# Nanobody mutations against a DUF6129 family protein

The binder covers a mixed surface on a DUF6129 family protein from Aliagarivorans: a largely polar helix, strands bearing hydrophobic side chains, and the adjoining loops. It is a nanobody of 112 residues. All structures and outcomes here are computed predictions, with no experimental check.

Target sequence: MSMRNTPIESQLLEKLVLEISAKPEEAAIQQLRQHYPGLPMIVCSEDDMFEREPFQTHEGFDLHLMARSMGCARLTHQLESAAGVIIALHEEE

Starting nanobody: EVQLVESGGGLVQAGGSLRLSCVASGIIYRISEMAWYRQPPGNERDWVATITSRSAFYADSVKGRFTVSRDNAKNTLYLQMNSLEPEDTATYYCWDELNMIWGQGTLVTVSS

Computed backbone of the complex, before any changes:
């Protein structure tokens, strides 16, 4: 079993955010997964995150960070603890 | 706790087919977004396919050859792999996205 073993670098996250922001649509974002080997991604609706506070809020989506854990999802607001990302899409209008 | 168990891997000739299964169990299972990843020997774990409540998405390298599906009554995710190529050789992992839980993997070896 392998999750990302290295911390997510801020430059990697900045690149990802820019690519999502260019086309914040589910189909485009799902295809981005293939360009980030070793980085688990979740693409969901903001409703699936309920009232959890995002790491960052952007136009069209929120970004959450997943901590390395077993079992239920555990979020972090510390990039150095992150093992993956969640992209929570906003509803249009 | 949620557990994922993959099965269906094995040795297959190039051009052949396999169907992988991933059975999910646990007390609470409410998110339907699941994925298949694969890890070729000595490489990173790469995304293969994702199924959501609305659609399925595929890496370019498997599009048209692989089909992800699920049976919610059996809590089972499937990966139908057709037209297999030697580069498809990898350990295939089931991934539950919301719970962030990996299965233990099933080995697929495609011989030429």

Numbering is sequential along each chain, not by an antibody scheme. Each round mutates the nanobody and compares the result with the parent sequence, the best design up to that point.

## CDR1 and CDR2 near the target helix

The first round tests A35D, replacing a CDR1 alanine that has no steady target contact. Per the model, binding moves sharply downward. The variant has no reliable bound pose, and no lost contact explains this; a charge may be hard to accommodate here.

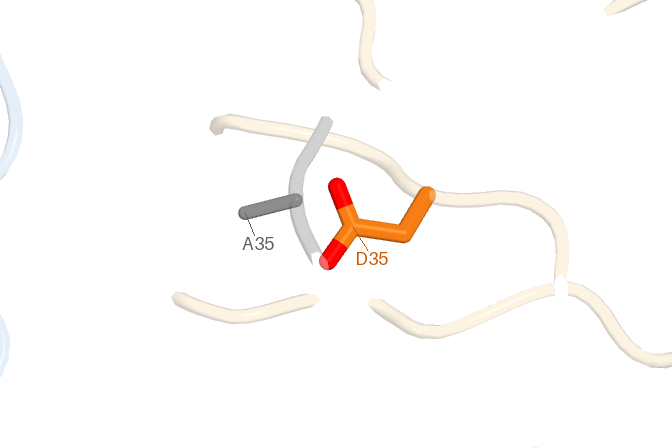
A35D, with no target residue near enough to draw; close-ups show the old side chain in gray, the new one in orange and target residues in blue. The close-ups each come from a single predicted structure, whose polar contacts are dashed; the description keeps to bonds found in a majority of the models.

A59K replaces a CDR2 alanine that grazes the target's Gln34. The predicted result is a large setback. No dependable pose emerges, possibly because lysine is too long for the space beside the helix.

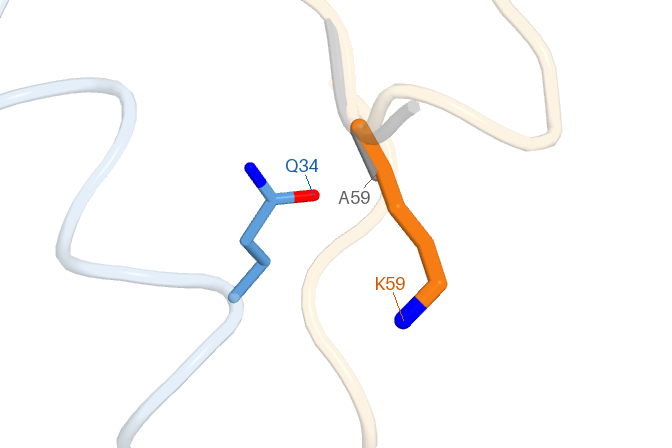
A59K overlaid on the parent's pose, with target Gln34.

E33R reverses the charge of a CDR1 glutamate in light contact with the target's Gln30, Arg33, Ile42 and Val43. Scoring suggests much poorer binding. The model cannot place the variant with confidence, and repulsion from the target's Arg33 is a plausible cause.

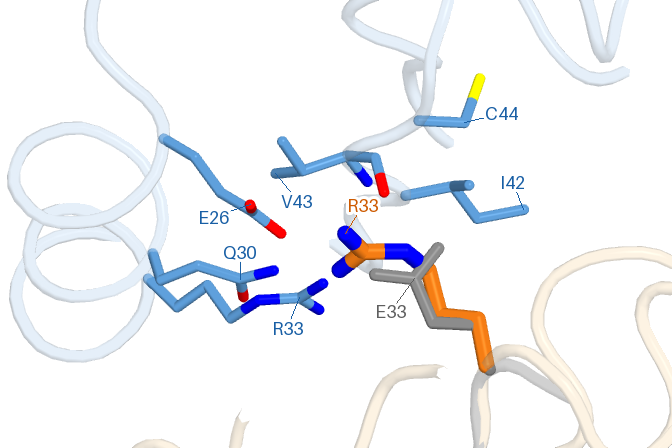
E33R overlaid on the parent's pose, with target residues including Gln30, Arg33, Ile42 and Val43.

F57N replaces a CDR2 ring that rests on the target's Glu26, Ala27 and Gln30. Modelled binding drops steeply. The pose becomes uncertain, probably because asparagine cannot cover the helix as a broad ring does.

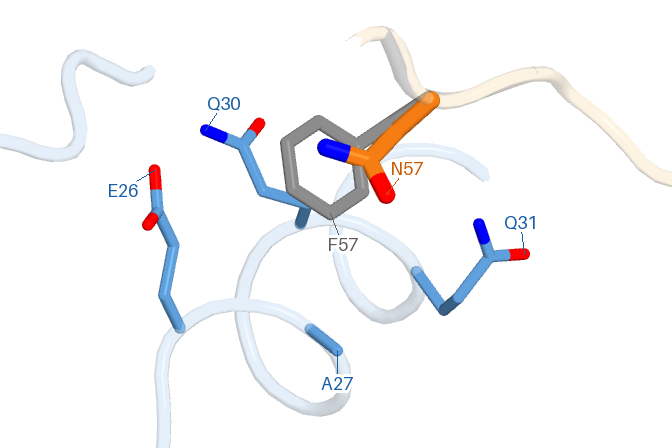
F57N overlaid on the parent's pose, with target Glu26, Ala27, Gln30 and Gln31.

## CDR3 at the hydrophobic patch

M100F changes a methionine that lies against the target's Met66 and Ala73. The prediction is an improvement, and the variant becomes the parent sequence. Phe100 contacts target Ile42, Ala73, Leu75 and Ile86, while the binder's Tyr37 gains a hydrogen bond to the backbone of target Met41. The rigid ring likely fills this nonpolar patch more completely.

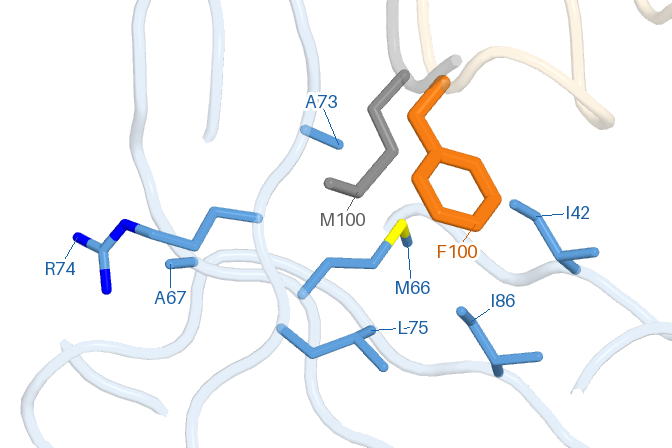
M100F, with target residues including Ile42, Met66, Ala73, Leu75 and Ile86.

Next door, N99T replaces an asparagine that only brushes the target's Ala73. Scoring suggests better binding, so this mutation is also kept. Thr99 forms a backbone-to-backbone hydrogen bond with Ala73. The side chain is not part of that bond, so threonine may help by favoring a suitable, extended backbone shape.

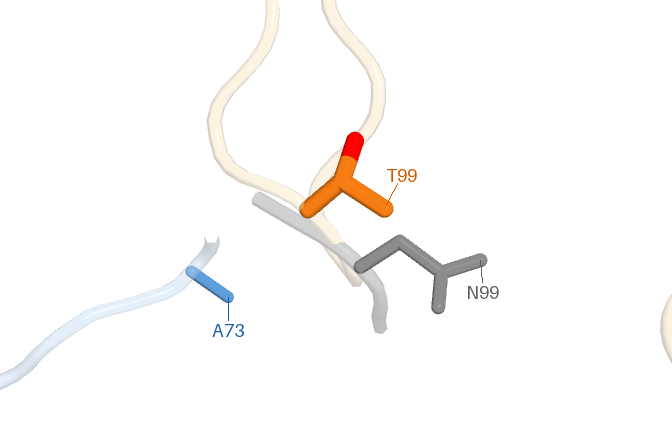
N99T, with target Ala73.

## Side chains facing the helix and strands

F57L returns to the ring on the target's Glu26, Ala27 and Gln30. Per the model, binding falls far below that of the parent sequence. With no trustworthy pose even for leucine, hydrophobicity alone appears insufficient here.

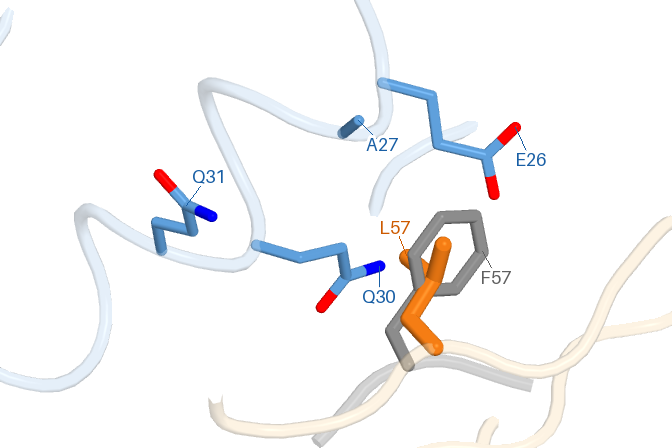
F57L, with target Glu26, Ala27, Gln30 and Gln31.

W95Y alters a CDR3 tryptophan nestled against the target's Pro40, Met41, Ile42 and Met66. The computed outcome is a major setback. The variant finds no convincing placement, perhaps because one ring cannot span what tryptophan's two rings cover.

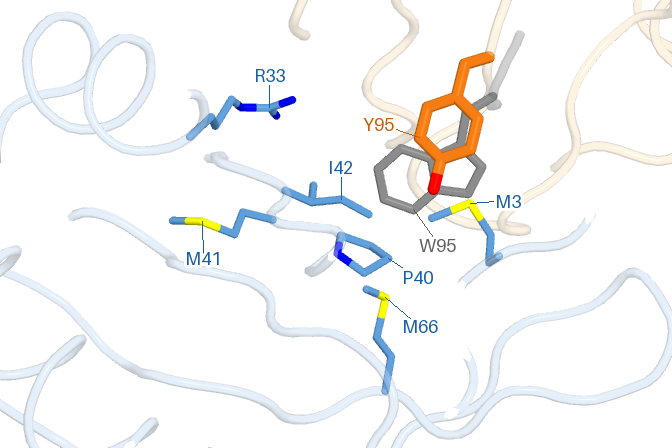
W95Y, with target residues including Pro40, Met41, Ile42 and Met66.

E97F replaces a CDR3 glutamate that forms a salt bridge with the target's Arg33 and leans on its Ile42. Scoring points to far weaker binding. No reliable complex results. Phenylalanine could suit the isoleucine but cannot supply the salt bridge, which probably matters more.

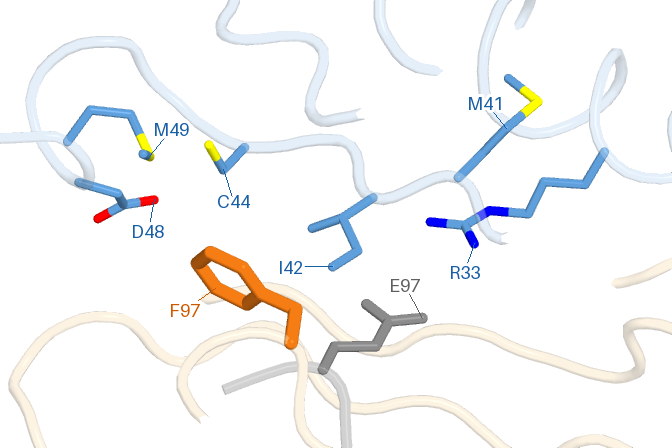
E97F, with target residues including Arg33, Met41 and Ile42.

A59G removes the methyl group of the alanine that grazes the target's Gln34. Predicted binding moves sharply downward. Gly59 keeps that faint contact, but the binder loses hydrogen bonds from Thr50 to target Arg33 and from Asp60 to target Gln31, and Phe100 leaves target Leu75. Glycine's flexibility may loosen the binder's seating.

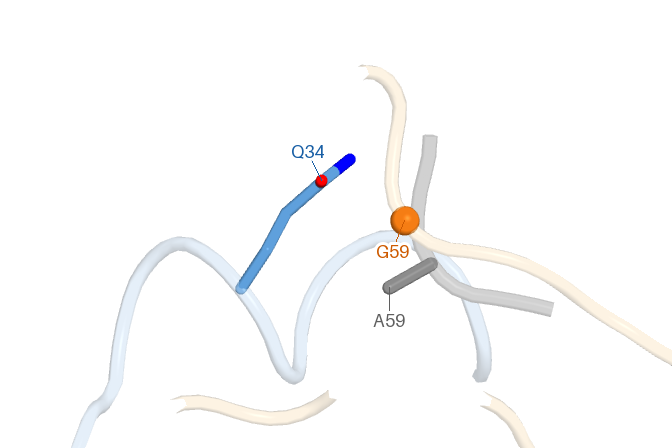
A59G, with target Gln34.

F57T puts threonine in place of the ring covering the target's Glu26, Ala27 and Gln30. The model indicates a large setback. The pose is again unresolved, and the three substitutions together suggest a need for a large, flat side chain.

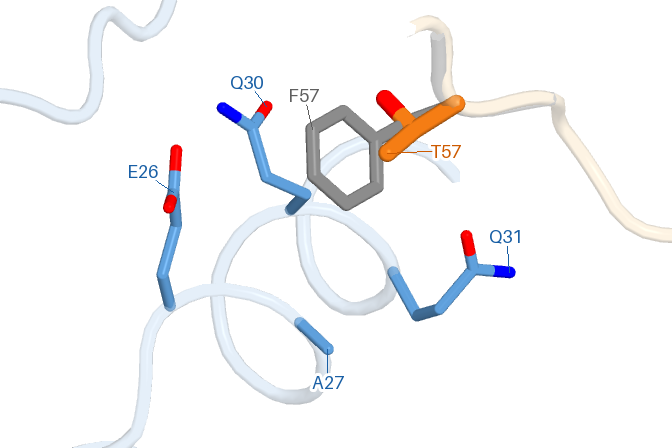
F57T overlaid on the parent's pose, with target Glu26, Ala27, Gln30 and Gln31.

E97D shortens the glutamate that pairs with the target's Arg33 and contacts its Ile42. Scoring suggests much poorer binding. The model settles on no firm pose although the charge remains, so glutamate's reach is probably needed too.

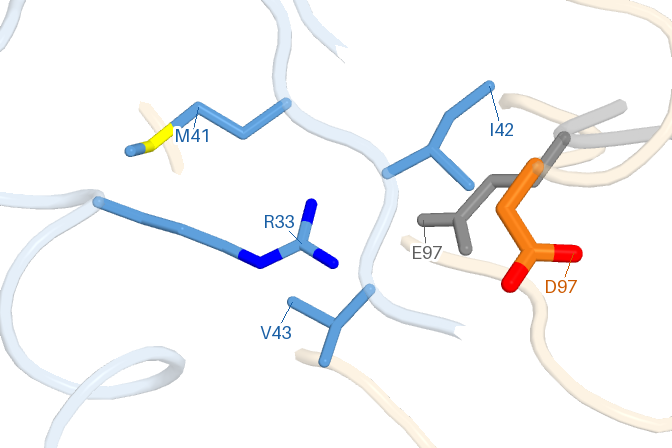
E97D, with target Arg33, Met41, Ile42 and Val43.

## CDR1 and the CDR3 backbone contact

E33N neutralizes the binder's Glu33, which has no steady target contact in the current parent sequence. Per the model, binding moves upward, and the mutation is carried forward. Asn33 has no steady contact either, though the binder's Asp46 now meets target Pro37. The contacts do not clearly explain the gain; a short, neutral residue may fit more easily than a long, charged one.

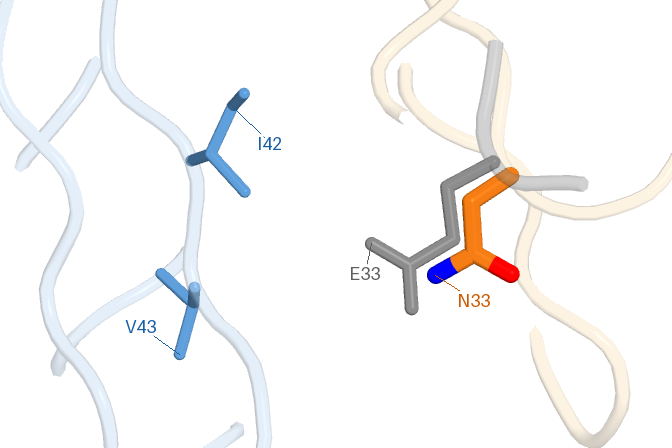
E33N, with target Ile42 and Val43.

I31L swaps a CDR1 isoleucine with no persistent target contact for its isomer. The prediction is a severe setback. No credible pose is found, and direct contacts offer no reason; isoleucine may support the loop's shape.

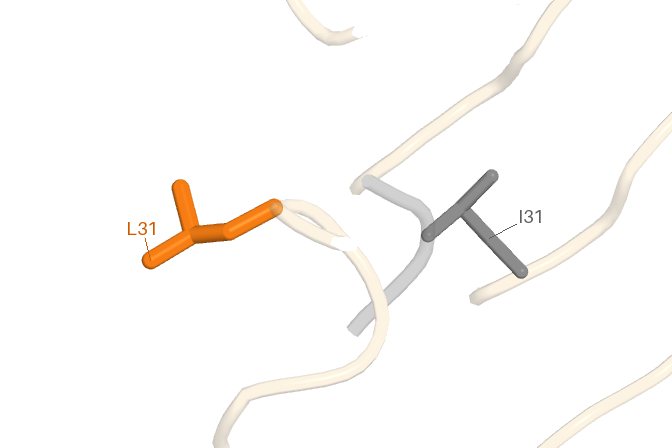
I31L overlaid on the parent's pose, with no target residue near enough to draw.

T99R replaces the threonine whose backbone bonds to the target's Ala73. Scoring suggests poorer binding. Arg99 loses that bond and only skims target Cys72 and Ala73. Like asparagine, it lacks the branch next to the backbone that may help threonine align the chain.

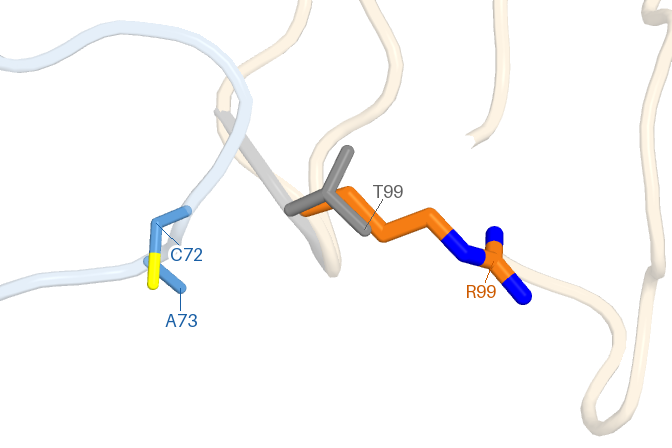
T99R, with target Cys72 and Ala73.

A35D is tested again, now in a parent sequence where Ala35 lightly contacts the target's Arg33. Modelled binding moves downward. Asp35 forms a salt bridge with Arg33, but the pose shifts. The binder's Val2, Tyr29 and Arg30 gain a backbone hydrogen bond, a packing contact and a salt bridge with target Gly71, Ala73 and Asp48, respectively. Meanwhile, its Tyr37 loses target Pro40 and Met41, and its Glu44 loses target Pro37. The new interactions apparently do not repay the disrupted framework contacts.

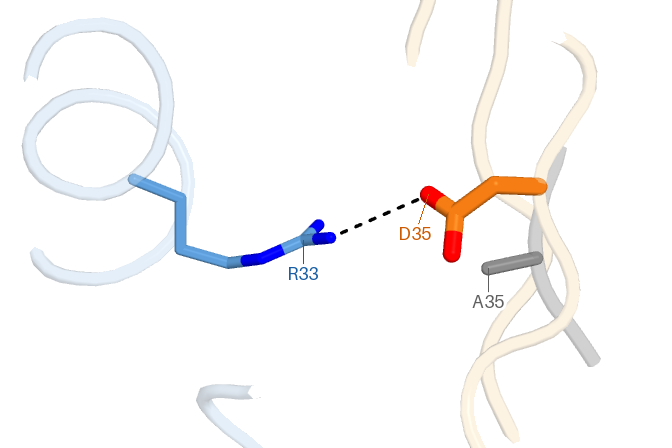
A35D, with target Arg33.

## The resulting complex

The best design carries E33N+N99T+M100F. It is predicted to bind far better than the starting nanobody, with a confidently modelled interface.

Final nanobody: EVQLVESGGGLVQAGGSLRLSCVASGIIYRISNMAWYRQPPGNERDWVATITSRSAFYADSVKGRFTVSRDNAKNTLYLQMNSLEPEDTATYYCWDELTFIWGQGTLVTVSS

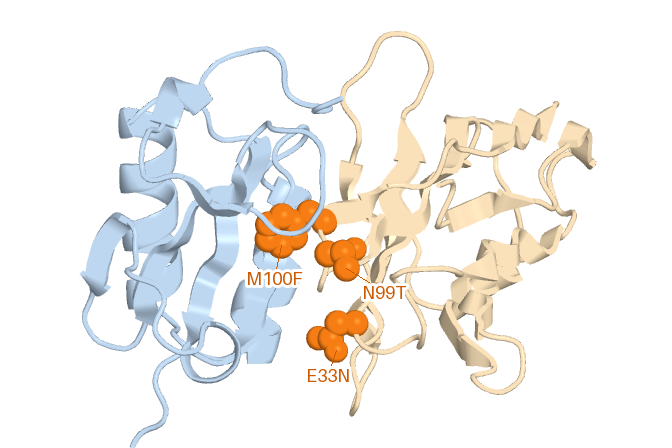
The whole final complex, with the target in pale blue, the binder in pale orange and the side chains that differ from the start as orange spheres.

## What the target wants from a binder

On the target's strands and nearby loops, the predictions favor large aromatic side chains: Trp95 against target Pro40, Met41, Ile42 and Met66, and Phe100 against target Ile42, Met66, Ala73, Leu75 and Ile86. Threonine is preferred at binder position 99, where the backbone bonds to target Ala73.

Along the helix, they favor a broad ring at binder position 57 and a full-length glutamate at 97 to pair with target Arg33. The binder's Tyr37 and Thr50 also hydrogen-bond to that arginine. Further modelled contacts, untested by mutation, join binder Arg54 to target Glu26, Tyr58 to Gln31, Asp60 to Gln34, and Arg45 to the Gly38 backbone.

Binder positions with little direct contact matter too: the predictions prefer Ile31, a neutral Asn33, Ala35 and Ala59. They disfavor smaller side chains at 57, 95 and 97, arginine at 33 or 99, lysine or glycine at 59, and aspartate at 35, even when it forms a salt bridge.